The surface this binder covers on 3'-phosphatase, 5'-polynucleotide kinase runs from a group of helices, across exposed loops, to a patch of strands. It mixes greasy side chains with charges of both signs.

Target sequence: MAKLSGGLNNWYVVPVKHPQRKEQEPYQAECEDIIQALGMTFDEGCAFKALWRNAAARMGNGKPGNTAVYDAEKLVHYANRILAKEKLASELFPDPATNVNTVGSYWHHTNNGKPHFTKEFSFIEIVYKDERDEIYSYNFNQLSEIKWNWVHRYRITY

The starting design, a helical minibinder of 91 residues: GLDLEKVEELDRWAEEAIENGMDLKEIVAILRKRVIEFAMETKDPETREKLRELAQDILFPQIAMREEGVSDEEIKEAIHFVIKRLHYIAQ

Backbone model:
Amino acid sequence: MAKLSGGLNNWYVVPVKHPQRKEQEPYQAECEDIIQALGMTFDEGCAFKALWRNAAARMGNGKPGNTAVYDAEKLVHYANRILAKEKLASELFPDPATNVNTVGSYWHHTNNGKPHFTKEFSFIEIVYKDERDEIYSYNFNQLSEIKWNWVHRYRITY
Amino acid sequence: GLDLEKVEELDRWAEEAIENGMDLKEIVAILRKRVIEFAMETKDPETREKLRELAQDILFPQIAMREEGVSDEEIKEAIHFVIKRLHYIAQ
């Protein structure tokens, strides 16, 4: 069942003996819990695990077979992928047609009619003017089903 | 919210696909398609946002796999990550 969910590894657990909050009792922190609680991306989680493993090794709780250089190289690799992701996301939004200046989670408020889409997307979310509490989802092949004159705002997921 | 039974079915499917020797990159692509389907079907705004973010997150490892020639171990880590995140979202 849980093979793909992973398992607990000792080097990914650290006792927090002196929590910052005085009312908090000492506890065992798990790397995976933090990754999930923050909703880290894959690359962020990998970078975080590399930092964690390297620090754990200095405390005498390192992952067998890992060297400090190996963990540092992994950290740099994933940091570069994080940077590349941000640069790529900047390129996916049409500059003058959309007024989108931020990475990939931006709602666009339509003025008139159908926007010009320069790249295929996985799906689009639509909120209509007369049903502001409802979100409608369409894939790229369903663009003709959208009543663009009635669209209040939309958001694209590539 | 996200139906935990559907996540468990997908988890089992992925494990069987690995055991049957399916191309690991294809498994990632199929997982992303399923995440997108879950996002399109989910009415709860918070859950939808998490699924949407996961679908976008998977896109960049797919590009790296295609262009950089990543190891099987990293591809399996990505598969594992997607399934773990889906379980977390479904809870």

Every complex here is a computer model, and every outcome is predicted from it rather than measured. Each mutant carries swaps in the binder and is compared with the template, the best design so far.

What does proline 61 to glutamine do in the binder's third helix, where the proline rests on target Phe42?

Prediction: The swap is advantageous, and this mutant becomes the template. Gln61 keeps the Phe42 contact, while binder Glu68 gains a salt bridge to target Arg81. Proline strains helices, so removing it may help this one settle.

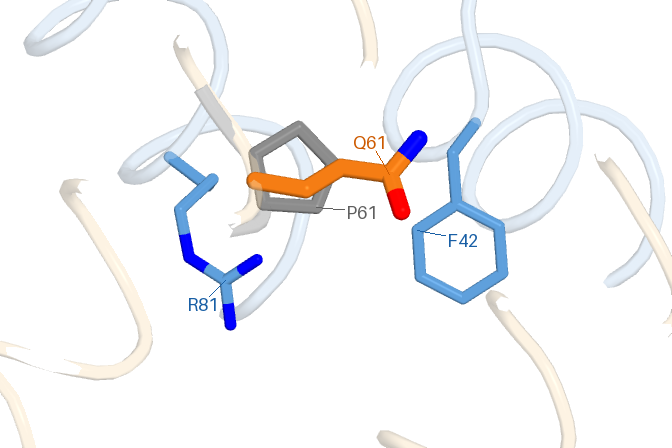
Proline 61 to glutamine, with the old side chain gray, the new one orange, and target Phe42 and Arg81 blue. The close-ups each come from a single predicted structure, whose polar contacts are dashed; only those that persist from model to model count as bonds in the text.

What about glutamine 56 to glutamate, phenylalanine 60 to tyrosine and histidine 80 to tyrosine? Gln56 touches target Val103, Phe60 lies against target Lys85, Leu88 and Ala89, and His80 has no regular partner.

Prediction: The set is tolerated, with no real change, so the template stays. Glu56 only grazes the target, Tyr60 trades Ala89 for Val103, and Tyr80 remains unengaged. The swaps may be neutral or may cancel out.

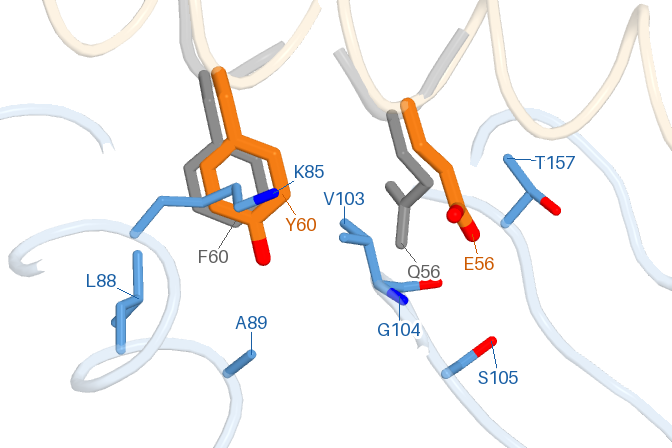
Phenylalanine 60 to tyrosine and glutamine 56 to glutamate, near target Lys85, Leu88, Ala89 and Val103.

How do glutamate 68 to lysine, glutamate 77 to tyrosine and arginine 85 to tyrosine fare together? Glu68 pairs with target Arg81, and Glu77 touches target Phe42. Arg85 hydrogen-bonds to target Gln36 and the backbone of Ile35 and Met40.

Prediction: A large loss. Both tyrosines make contact, but the salt bridge at 68 and the hydrogen bonds at 85 vanish. Either could explain the drop.

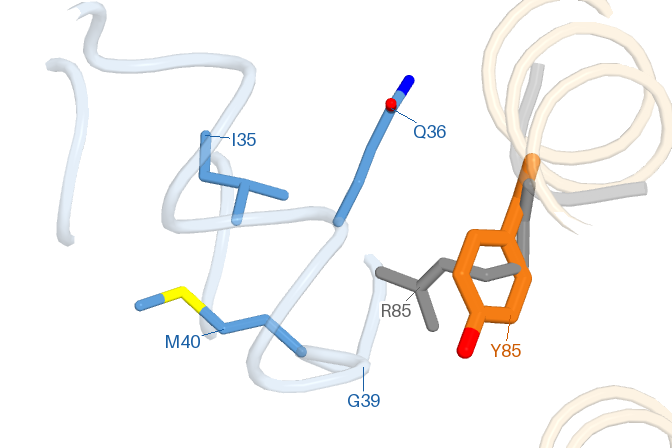
Arginine 85 to tyrosine beside target Ile35, Gln36, Gly39 and Met40.

What if leucine 59 to phenylalanine accompanies phenylalanine 60 to tyrosine and histidine 80 to tyrosine? Leu59 hardly reaches target Tyr158, Phe60 covers target Lys85, Leu88 and Ala89, and His80 is unengaged.

Prediction: A gain, and all three swaps enter the template. Phe59 nestles against target Leu92 and Tyr158, Tyr60 keeps its predecessor's neighbors, and binder Gln56 hydrogen-bonds to Tyr158's backbone. The other two swaps appeared earlier without benefit, so the larger side chain at 59 is a plausible contributor, though it is not tested alone.

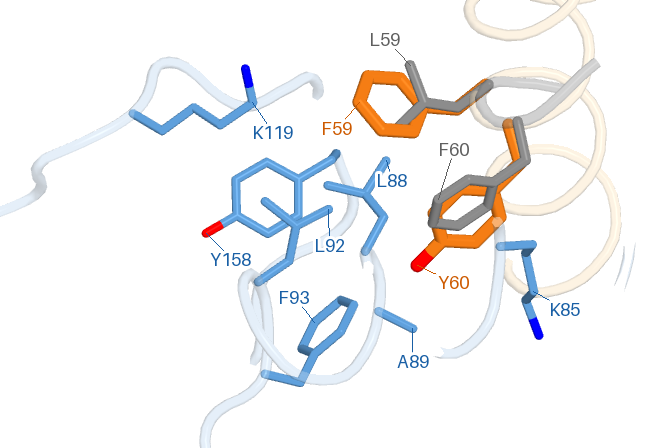
Leucine 59 to phenylalanine and phenylalanine 60 to tyrosine, with target Lys85, Leu88, Leu92 and Tyr158.

What follows from arginine 85 to glutamate plus tyrosine 88 to leucine? Both fourth-helix residues touch target Gln36, and Arg85 also bonds to nearby target backbone.

Prediction: The pair is damaging. Leu88 still meets Gln36, but Glu85 loses hold of the target. A likely reason is that glutamate cannot donate hydrogen bonds to carbonyl oxygens as arginine does.

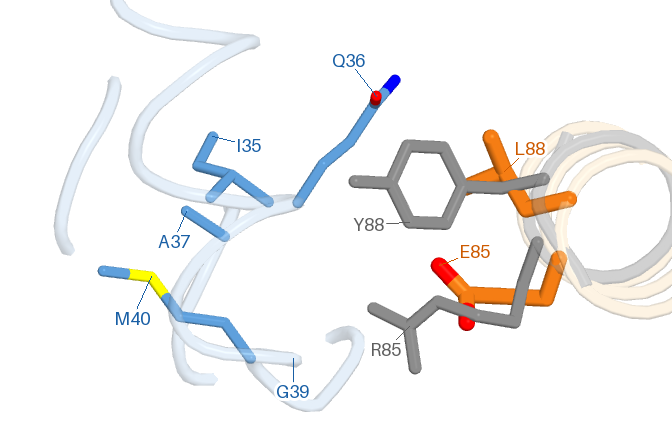
Arginine 85 to glutamate and tyrosine 88 to leucine, around target Gln36, Gly39 and Met40.

What happens with phenylalanine 59 to leucine, tyrosine 60 to phenylalanine and phenylalanine 81 to leucine? The first two rings cover the patch around target Leu88, Leu92 and Tyr158, while Phe81 sits on target Thr41 and Phe42.

Prediction: A large loss, with no reliable placement of the binder. An earlier template managed with Leu59 and Phe60, which casts suspicion on removing the ring at 81.

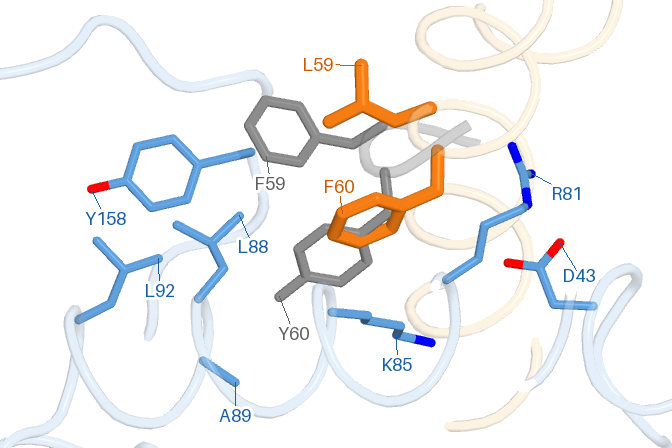
Tyrosine 60 to phenylalanine and phenylalanine 59 to leucine, with target Lys85, Leu88, Leu92 and Tyr158.

How does the template take glutamine 61 to arginine with glutamate 74 to tryptophan? Gln61 now hydrogen-bonds to target Asp43 and Arg81. Glu74 pairs with that same arginine and touches target Phe42 and Tyr78.

Prediction: This mutant is damaging, although Arg61 forms a salt bridge with Asp43 and Trp74 hydrogen-bonds to Tyr78. Target Arg81 loses an acidic partner and acquires a positive neighbor, which probably outweighs the new bonds.

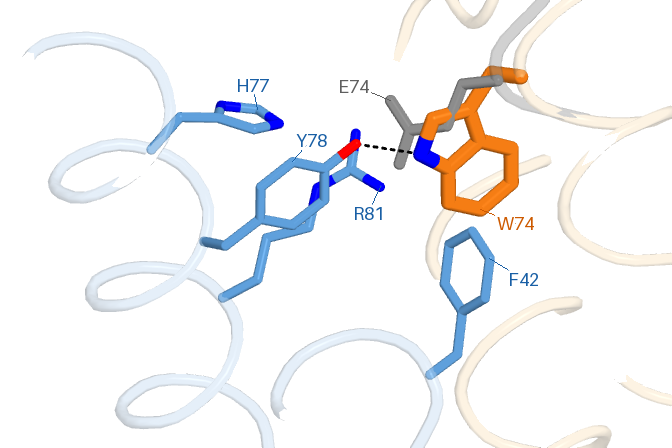
Glutamate 74 to tryptophan among target Phe42, His77, Tyr78 and Arg81.

What does glutamate 77 to arginine do alone, at a fourth-helix position that leans on target Phe42?

Prediction: It is severely damaging, and the model cannot place the binder with confidence. The Phe42 contact does not explain this. Charge repulsion might, since Glu77 pairs with target Lys49 in the starting design.

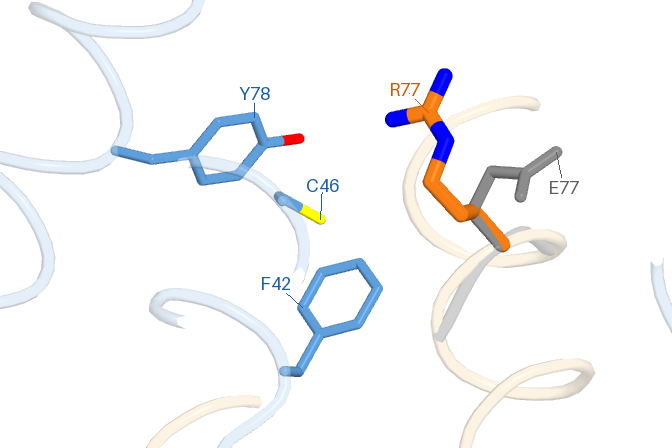
Glutamate 77 to arginine, overlaid on the template's pose near target Phe42, Cys46 and Tyr78.

And arginine 32 to lysine, glutamate 68 to alanine and phenylalanine 81 to valine? Arg32, in the second helix, hydrogen-bonds to target Ser122 and the Tyr158 backbone. Glu68 pairs with target Arg81, and Phe81 covers target Thr41 and Phe42.

Prediction: Another large loss, leaving no trustworthy complex. Each replacement is smaller and may fall short of its partners, but the effects cannot be separated.

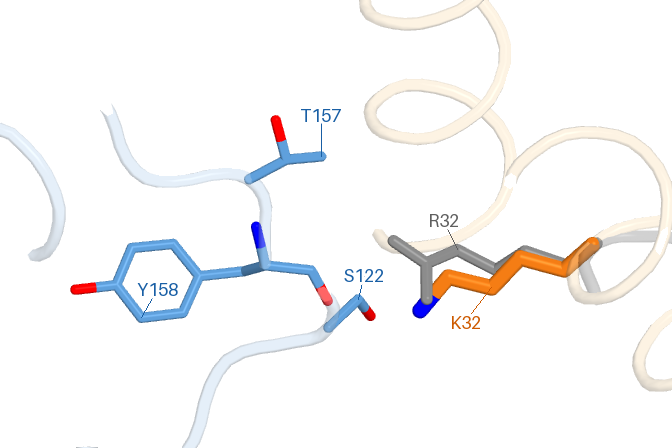
Arginine 32 to lysine, overlaid on the template's pose beside target Ser122, Thr157 and Tyr158.

What comes of glutamine 56 to tyrosine, glutamate 77 to valine and arginine 85 to leucine? Gln56 touches target Phe93 and bonds to the Tyr158 backbone, Glu77 meets target Phe42, and Arg85 bonds around target Gln36.

Prediction: The combination is strongly damaging. Tyr56 rests on target Val103 and Tyr158 without the hydrogen bond, Val77 stays on Phe42, and Leu85 disengages. Greasy contact seems a poor substitute for these polar groups.

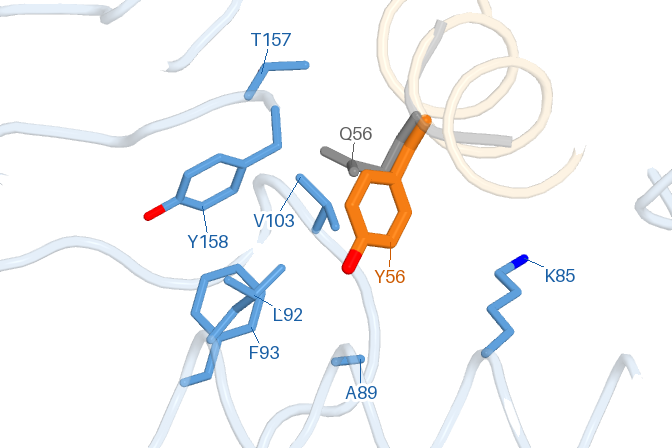
Glutamine 56 to tyrosine near target Phe93, Val103 and Tyr158.

How about tyrosine 60 to histidine, changing the ring that spans target Lys85, Leu88 and Ala89?

Prediction: A loss. His60 reaches only Lys85, and binder Phe59 slips off target Tyr158. The smaller, more polar ring probably covers this greasy patch less well than tyrosine or phenylalanine.

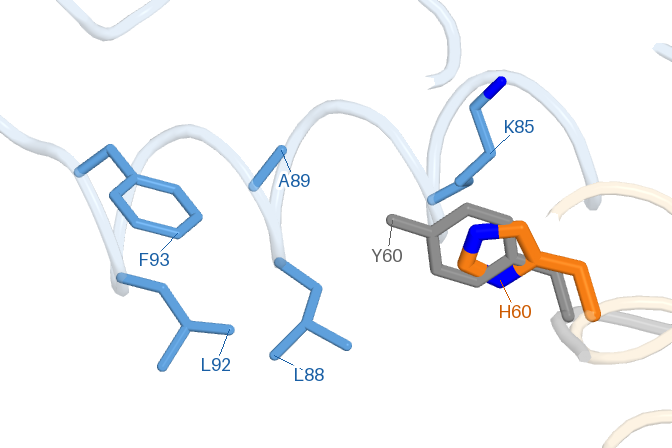
Tyrosine 60 to histidine with target Lys85, Leu88 and Ala89.

What is the effect of tyrosine 88 to alanine, near the binder's end, where the ring lies on target Gln36?

Prediction: The swap is tolerated, and the template is unchanged. Ala88 only brushes Gln36, suggesting that the ring contributes little.

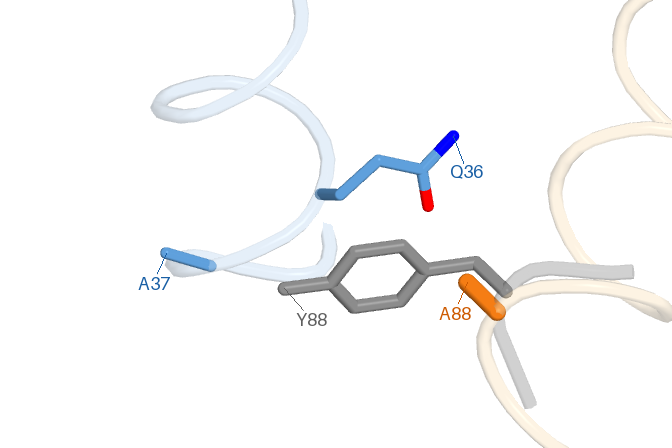
Tyrosine 88 to alanine beside target Gln36 and Ala37.

And tyrosine 88 to asparagine, at that same contact with target Gln36?

Prediction: Again neutral, so Tyr88 stays. Asn88 keeps the contact. This tolerance suggests that the earlier loss involving Leu88 came mainly from the swap at binder position 85.

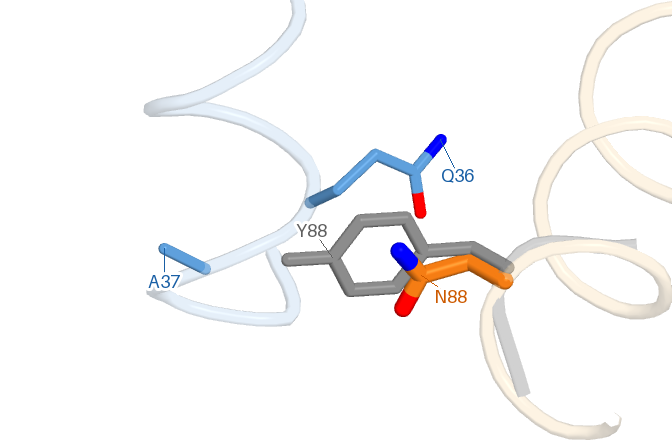
Tyrosine 88 to asparagine beside target Gln36 and Ala37.

What does glutamate 74 to glutamine change? The acid touches target Phe42 and Tyr78 and pairs with target Arg81, but also lies near the target's negative Asp43.

Prediction: A large loss. The binder shifts, and Gln74 retains only Phe42. Because the two side chains are almost the same shape, the charge pairing with Arg81 appears to matter more than any repulsion from Asp43.

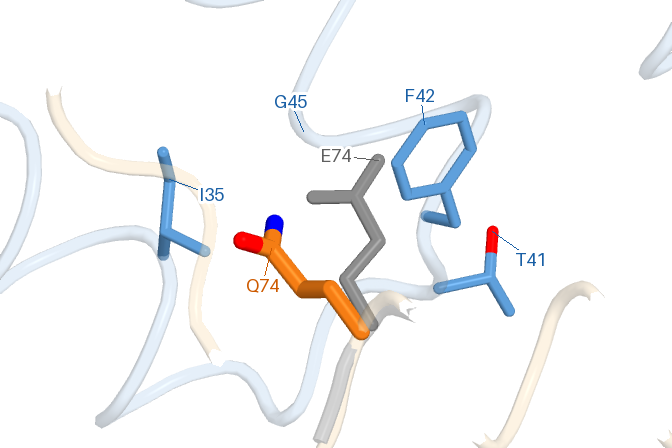
Glutamate 74 to glutamine, with the old binder overlaid on the new pose, near target Ile35, Thr41, Phe42 and Gly45.

How does methionine 40 to lysine fare in the second helix, where the methionine lies across target Phe123, Ser137 and Tyr138?

Prediction: It is tolerated but not carried forward. Lys40 keeps Phe123 and Ser137, loses Tyr138 and hydrogen-bonds to target Asn139. Its long carbon stem presumably stands in for methionine.

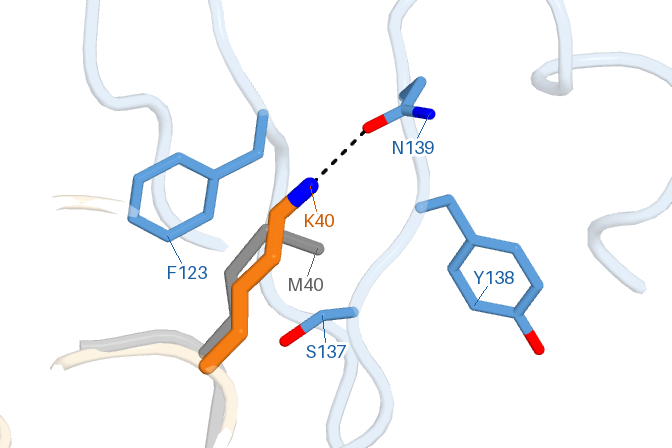
Methionine 40 to lysine with target Phe123, Ser137, Tyr138 and Asn139.

What about phenylalanine 38 to tryptophan with alanine 78 to leucine? Phe38 has no lasting contact with the target, while Ala78 sits against target Phe42.

Prediction: The pair is advantageous and joins the template. Leu78 stays on Phe42, and Trp38 remains off the interface. Leucine may enclose the target's ring more fully, but the contacts show no new partner, and neither swap is tested alone.

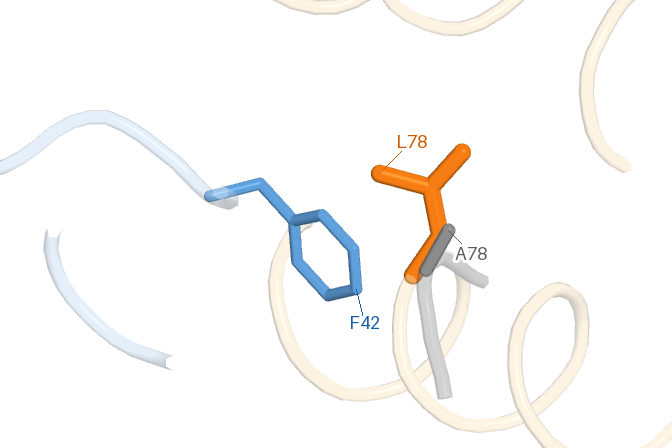
Alanine 78 to leucine beside target Phe42.

That mutant is the best design overall, a large predicted gain over the start with a confidently modelled interface. It carries Trp38, Phe59, Tyr60, Gln61, Leu78 and Tyr80.

Final sequence: GLDLEKVEELDRWAEEAIENGMDLKEIVAILRKRVIEWAMETKDPETREKLRELAQDIFYQQIAMREEGVSDEEIKELIYFVIKRLHYIAQ

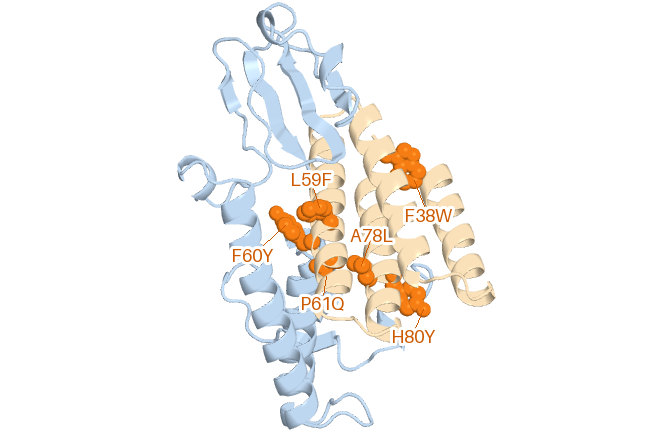
The final complex, with the target pale blue, the binder pale orange and side chains that differ from the start as orange spheres.

So what does this target want? The predictions favor a binder that surrounds target Phe42 with Gln61, Leu78 and an aromatic Phe81, and offers acids to target Arg81, most clearly Glu74 and perhaps Glu68. They also favor large rings at binder positions 59 and 60 for the patch around target Leu88 and Tyr158, and an arginine at 85 to donate hydrogen bonds near target Gln36. Binder Arg32, Arg48 and Arg52 engage the strands, though their individual worth is untested, while positions 40 and 88 allow some variety.

The things to avoid in the binder are proline at 61, histidine at 60, an uncharged residue at 74 and arginine at 77. Shrinking Phe81 or replacing Arg85 also looks risky, though that evidence comes only from mutants with several swaps.